Q: The target is a PqqD family protein from Eubacteriales: MQIKPGFAMRKIAGSNIVVPVGAASSDFNGMITLNDTGAFLWNCFLQPTTEAQVVEALMNEYEVERQRAAADVAHFAALLRENDLLAE
The starting binder is a nanobody: DVQLVESGGGLVQPGGSLRLSCAYSGSTLIVVRVDWYRQAPGKERELVAGIDFGRRGGADSTNYADSVKGRFTISRDSAKNTVYLQMNSLKPEDTAVYYCNALMEAPFMGIYYWGQGTQVTVSS

Predicted complex (target, then binder):
Amino acid sequence: MQIKPGFAMRKIAGSNIVVPVGAASSDFNGMITLNDTGAFLWNCFLQPTTEAQVVEALMNEYEVERQRAAADVAHFAALLRENDLLAE
Amino acid sequence: DVQLVESGGGLVQPGGSLRLSCAYSGSTLIVVRVDWYRQAPGKERELVAGIDFGRRGGADSTNYADSVKGRFTISRDSAKNTVYLQMNSLKPEDTAVYYCNALMEAPFMGIYYWGQGTQVTVSS
Repeated sequence: MQIKPGFAMRKIAGSNIVVPVGAASSDFNGMITLNDTGAFLWNCFLQPTTEAQVVEALMNEYEVERQRAAADVAHFAALLRENDLLAE
Repeated sequence: DVQLVESGGGLVQPGGSLRLSCAYSGSTLIVVRVDWYRQAPGKERELVAGIDFGRRGGADSTNYADSVKGRFTISRDSAKNTVYLQMNSLKPEDTAVYYCNALMEAPFMGIYYWGQGTQVTVSS
């Protein structure tokens, strides 16, 4: 699974902002804001990966238990799927 | 599958009224705020009115642009997943495309969605 092409992330005034660019603008009519943990997860999904690999990455970056990390990663991936942002 | 659909626009005479609707669907995210914006030809999109959804036990909070105060009322029906903009005493300067913009939140992520817009024309 991987985030679809055509999104740019920039940090502006302390916030992480993701917007569609190019052709993706016609498919996504919105703007995404991410906190720092959300930006970390977004970057993990920019390349082909699995939920398990992202869980390991999150635990390596943060002091968090596996069960909570797995729940957070699953929820983030579900949000990406719901918004048609994820290529499987 | 998130959808924001505006409706209720049209042609109306000065002094008339319209009620716009913004229906939202297709999300497991929690909608926490809806704003109405408008954009007249050649102008920047401007905020007209906003409603922050009250949590369990709390009241909604509303705000309005000075140009519409006393004439426009924003409200919602949570059972219908719809936000309304009641526009009274319409003036030619209210002519614009009206957009709803919804803020949906989850841990780590907020998403602003825009509707496609509905045209309001105030002309004799």
How does it sit?

A: All structures and binding outcomes here come from computation, not measurement. Numbering is sequential along each chain, not by an antibody scheme.

The binder's CDR3 runs along a target strand: G110, Y112 and framework W114 pair backbones with target T33, M31 and N29. Binder F108 pairs with target N35 and rests against T37, D72 and F76, while binder M109 nestles among target I32, L34, F76 and L79. From CDR1, S27 and T28 hydrogen-bond to the target's helical E82, and L29 touches its L79.

Q: What do the CDR3 swaps A to P at position 106 and Y to F at position 113 do?

A: Computed binding goes down, and no reliable pose emerges. Binder A106 touched target L79, and Y113 lay against target F28 and hydrogen-bonded to N83. F lacks the hydroxyl and P restricts the backbone, so either could be responsible.

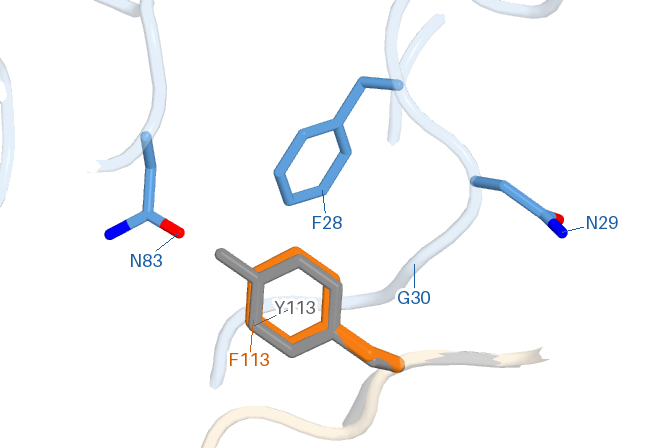
Y to F at position 113, overlaid on the earlier pose near target F28 and N83, with the old side chain gray, the new orange and target residues blue. Only one of the repeated predictions is pictured each time, with dashes for its possible hydrogen bonds; the discussion ignores those that don't recur across predictions.

Q: And P to K at position 107, in CDR3?

A: This mutant is expected to be a stronger binder and becomes the running best. P leaned on target H75. K forms a salt bridge with target D72 and a backbone hydrogen bond to N35, while binder F108 gains contact with target G38 and L41. These gains apparently outweigh the like charge of nearby target R68.

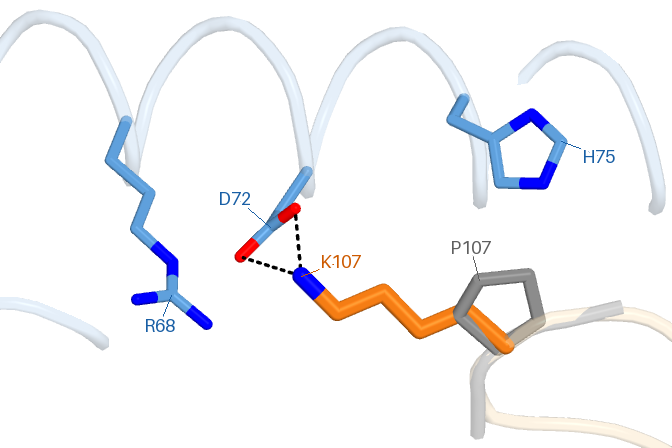
P to K at position 107, with target R68, D72 and H75.

Q: What about F to G at position 108 with M to I at position 109?

A: Computed binding falls sharply, with no dependable pose. G removes the ring that lay against the target's helices, and I replaces a long, flexible side chain with a shorter, branched one. Both plausibly disturb the central packing.

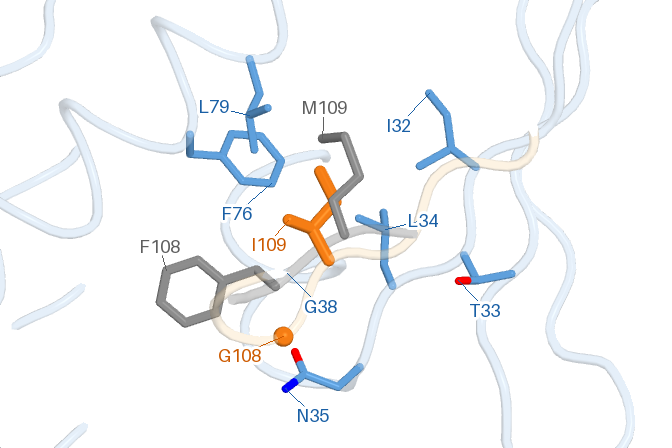
F to G at position 108 and M to I at position 109, with target I32, L34, N35 and F76.

Q: T to S at position 28 with F to H at position 108?

A: The mutant is superior by the score, and both swaps join the running best. Binder S28 keeps T's hydrogen bonds to target E82. Binder H108 gives up target G38, L41 and F76, but keeps the backbone pairing and adds hydrogen bonds to N35 and D72. A polar ring may suit these polar neighbors, though neither swap is isolated.

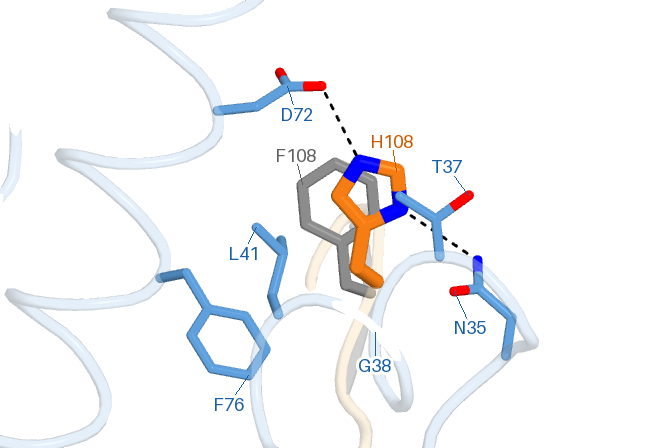
F to H at position 108, with target N35, T37, D72 and F76.

Q: How does S to L at position 27 fare?

A: It is expected to be a weaker binder. In the running best, this CDR1 serine only grazes target E82, and L finds no lasting contact. A greasy side chain may be a poor neighbor for that acid, but the contacts explain little.

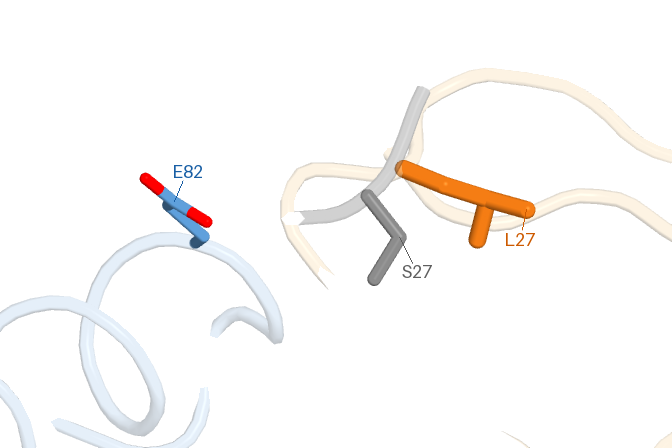
S to L at position 27, with target E82.

Q: L to V at position 29 with H to L at position 108?

A: The mutant is far inferior by the score and has no reliable pose. V may be too short to reach target L79, and the new L cannot make H's side-chain hydrogen bonds to target N35 and D72.

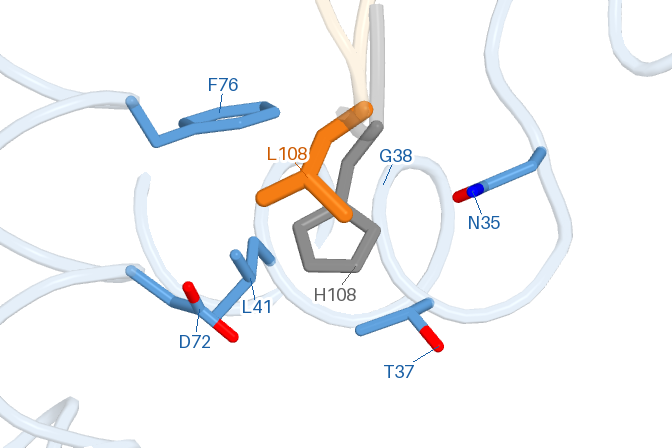
H to L at position 108, with target N35, T37 and D72.

Q: What happens with G to L at position 110?

A: Computed binding drops steeply. Backbone pairing with target T33 survives, but a further hydrogen bond to it disappears. Binder Y112 also loses its packing on T33, and H108 its packing on target D72. Despite new contacts elsewhere, the added bulk seems to disturb the fit along the strand.

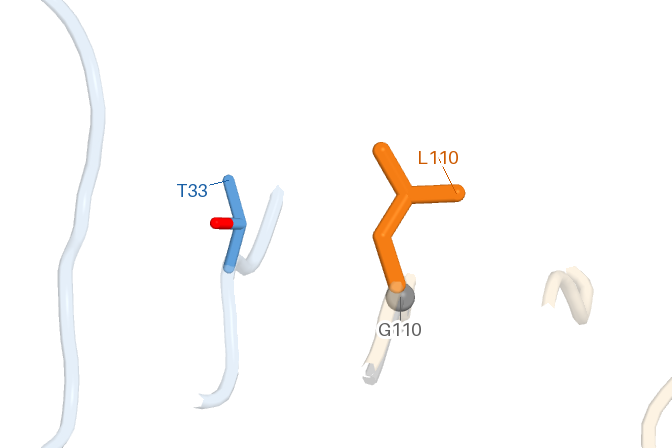
G to L at position 110, with target T33.

Q: H to T at position 108 with M to I at position 109?

A: A much weaker binder is expected. Binder T108 keeps the backbone pairing with target N35 but loses the side-chain hydrogen bonds and all contact with D72. Binder I109 still touches target I32, L34 and F76 but misses L79 and L80, which M reached. Both replacements look too short.

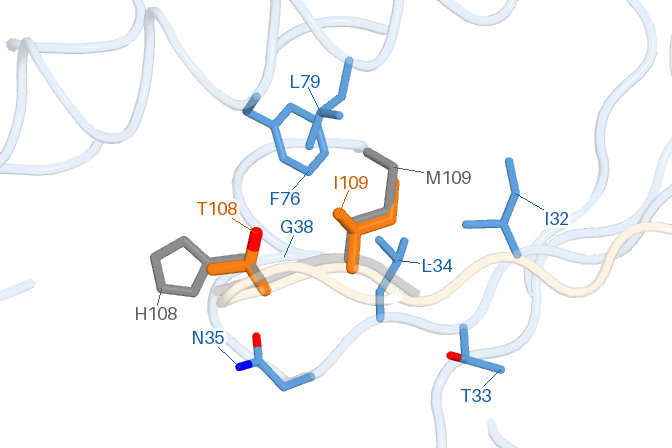
H to T at position 108 and M to I at position 109, with target L34, N35, F76 and L79.

Q: K to P at position 107 with H to F at position 108?

A: Computed binding goes down a long way. Restoring these starting residues removes the salt bridge to target D72 and the side-chain hydrogen bonds to N35 and D72. F regains target F76, but that packing apparently cannot replace the polar contacts.

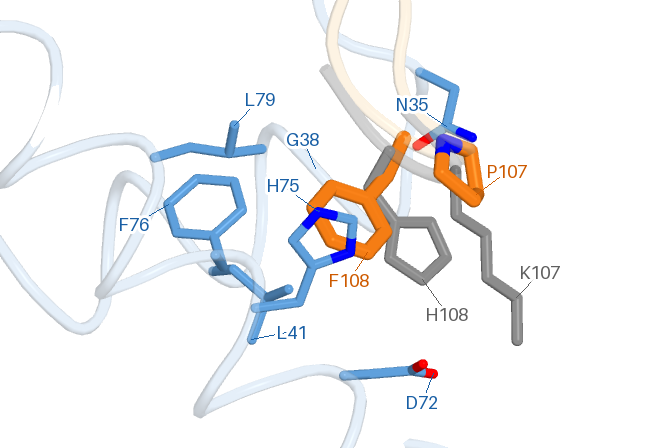
K to P at position 107 and H to F at position 108, with target N35, D72 and F76.

Q: G to V at position 26 with Y to W at position 112?

A: Computed binding is essentially unchanged, so the running best stays. Binder position 26 just brushes target E82 either way. Binder W112 loses target T33 but keeps the backbone pairing and packing with M31, which may be what matters most there.

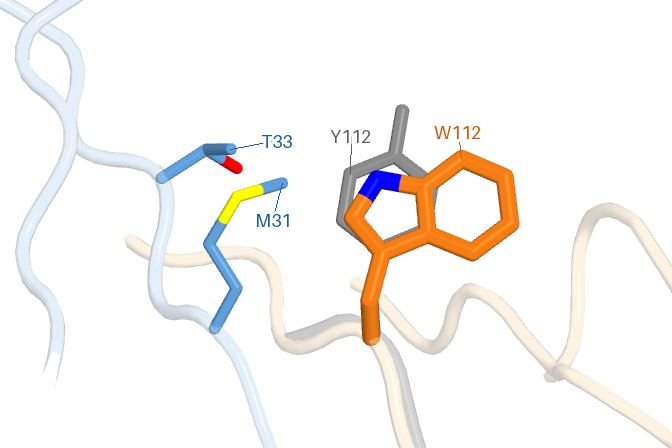
Y to W at position 112, with target M31 and T33.

Q: S to Y at position 28 with M to N at position 109?

A: This is expected to be a far weaker binder, and its pose is uncertain. Y replaces a small hydrogen-bonding partner of target E82 with a bulky ring, while N brings a polar amide to the hydrophobic patch M occupied. Either could be costly.

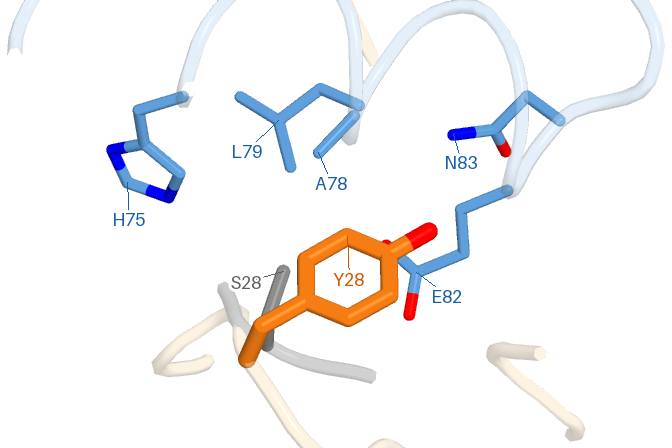
S to Y at position 28, overlaid on the earlier pose near target L79, E82 and N83.

Q: And M to Y at position 109 alone?

A: It is far inferior by the score, with no trustworthy pose. M fitted between the target's strand residues I32 and L34 and its helical F76, L79 and L80. That space probably suits a flexible, nonpolar chain better than a rigid ring with a hydroxyl.

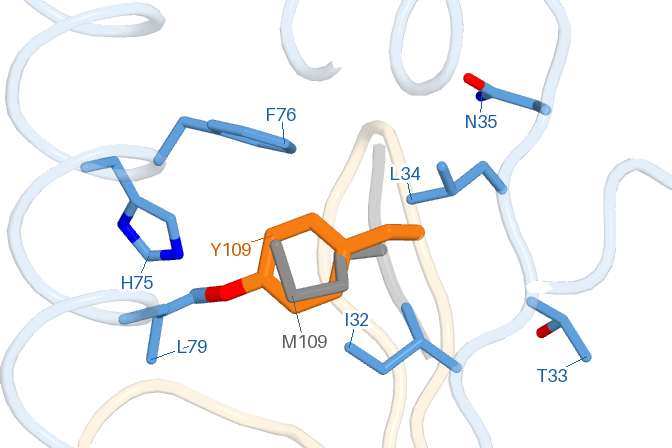
M to Y at position 109, with target I32, L34, F76 and L79.

Q: G to A at position 26 with L to R at position 29?

A: Computed binding declines. Binder A26 has no persistent contact. Binder R29 keeps target L79 and adds a salt bridge to E82, but binder S28 loses its backbone hydrogen bond to that same acid. The new charge pair may come at the expense of the existing fit.

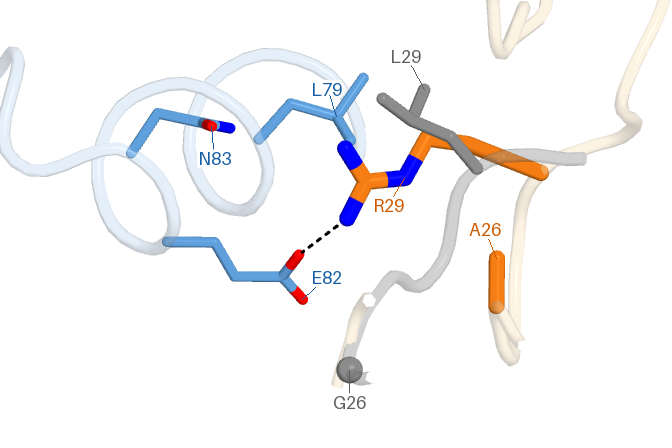
G to A at position 26 and L to R at position 29, with target L79 and E82.

Q: What does A to R at position 106 give?

A: A mutant that is inferior by the score. A only skimmed target H75 and L79, whereas R lies against H75 and hydrogen-bonds to it. However, binder K107 loses its backbone hydrogen bond to target N35, suggesting that the larger residue shifts the loop.

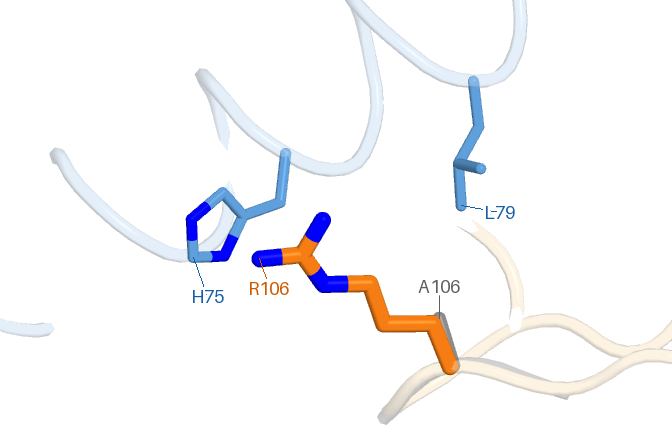
A to R at position 106, with target H75 and L79.

Q: L to F at position 29 with I to E at position 111?

A: Computed binding plunges, and no pose is convincing. F may be too bulky against target L79, and E puts a charge where I rested on the target's hydrophobic I32. Their effects cannot be separated.

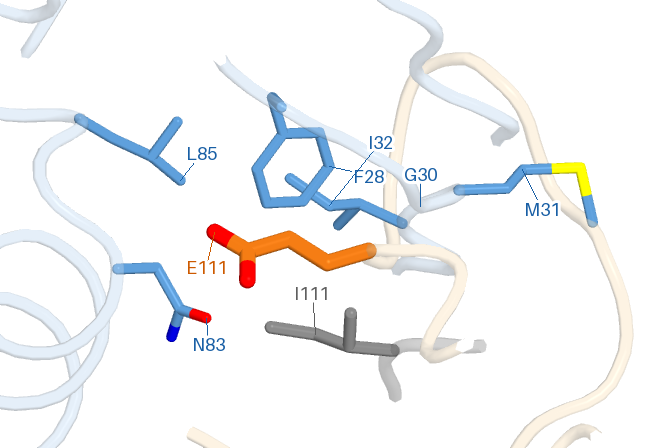
I to E at position 111, overlaid on the earlier pose near target F28, M31 and I32.

Q: L to M at position 29 with D to R at position 52?

A: This mutant is expected to be a much stronger binder and becomes the running best. M touches target L79 as L did, and position 52, in CDR2, has no stable target contact before or after. Binder W114 regains backbone pairing with target N29, but that also occurs in losing mutants. The contacts do not explain the gain or show which swap provides it.

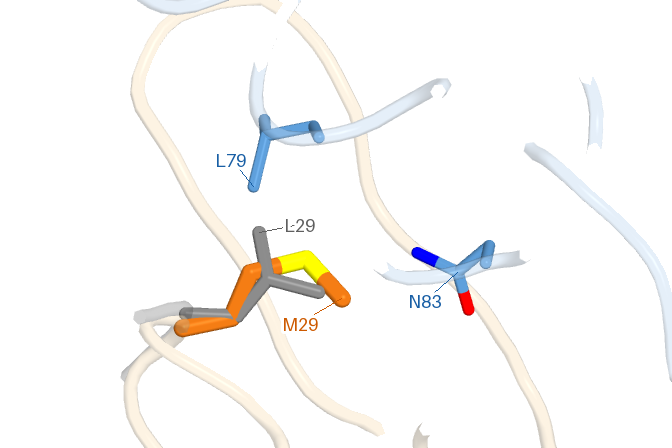
L to M at position 29, with target L79 and N83.

Q: Which design is best overall?

A: That last mutant, whose sequence is: DVQLVESGGGLVQPGGSLRLSCAYSGSSMIVVRVDWYRQAPGKERELVAGIRFGRRGGADSTNYADSVKGRFTISRDSAKNTVYLQMNSLKPEDTAVYYCNALMEAKHMGIYYWGQGTQVTVSS

It carries S28, M29, R52, K107 and H108, has a confidently modelled interface, and is far superior to the start by the score.

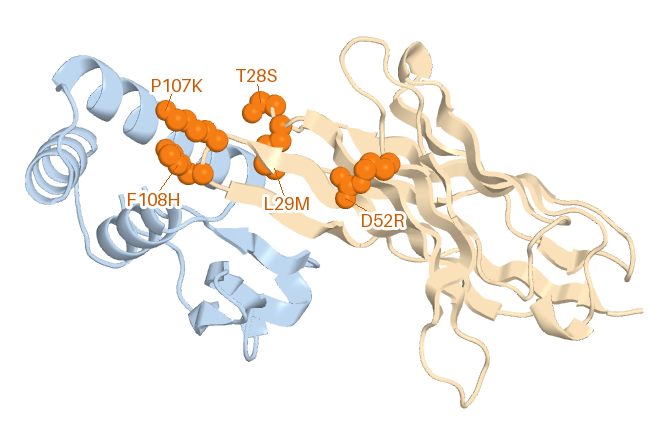
The final complex, with the target pale blue, the binder pale orange and side chains that differ from the start as orange spheres.

Q: What does this target want from a binder?

A: The predictions favor a CDR3 that pairs backbones with the target from N29 to N35, with G at binder position 110 and an aromatic residue at 112. They favor flexible, hydrophobic M at 109 between the target's strand and helix, nonpolar I at 111 against target I32, positive K at 107 for target D72, and a polar ring, H, at 108 for target N35 and D72.

In CDR1, they favor small hydroxyl residues at 27 and 28 beside target E82, and M or L at 29 against target L79. M29 comes paired with R52, whose role is unexplained.

They disfavor L at binder positions 27 and 110, R at 106 and Y at 109. Shortening 108 or 109 and charging 29 or 111 also look unfavorable, though that evidence comes only from paired swaps.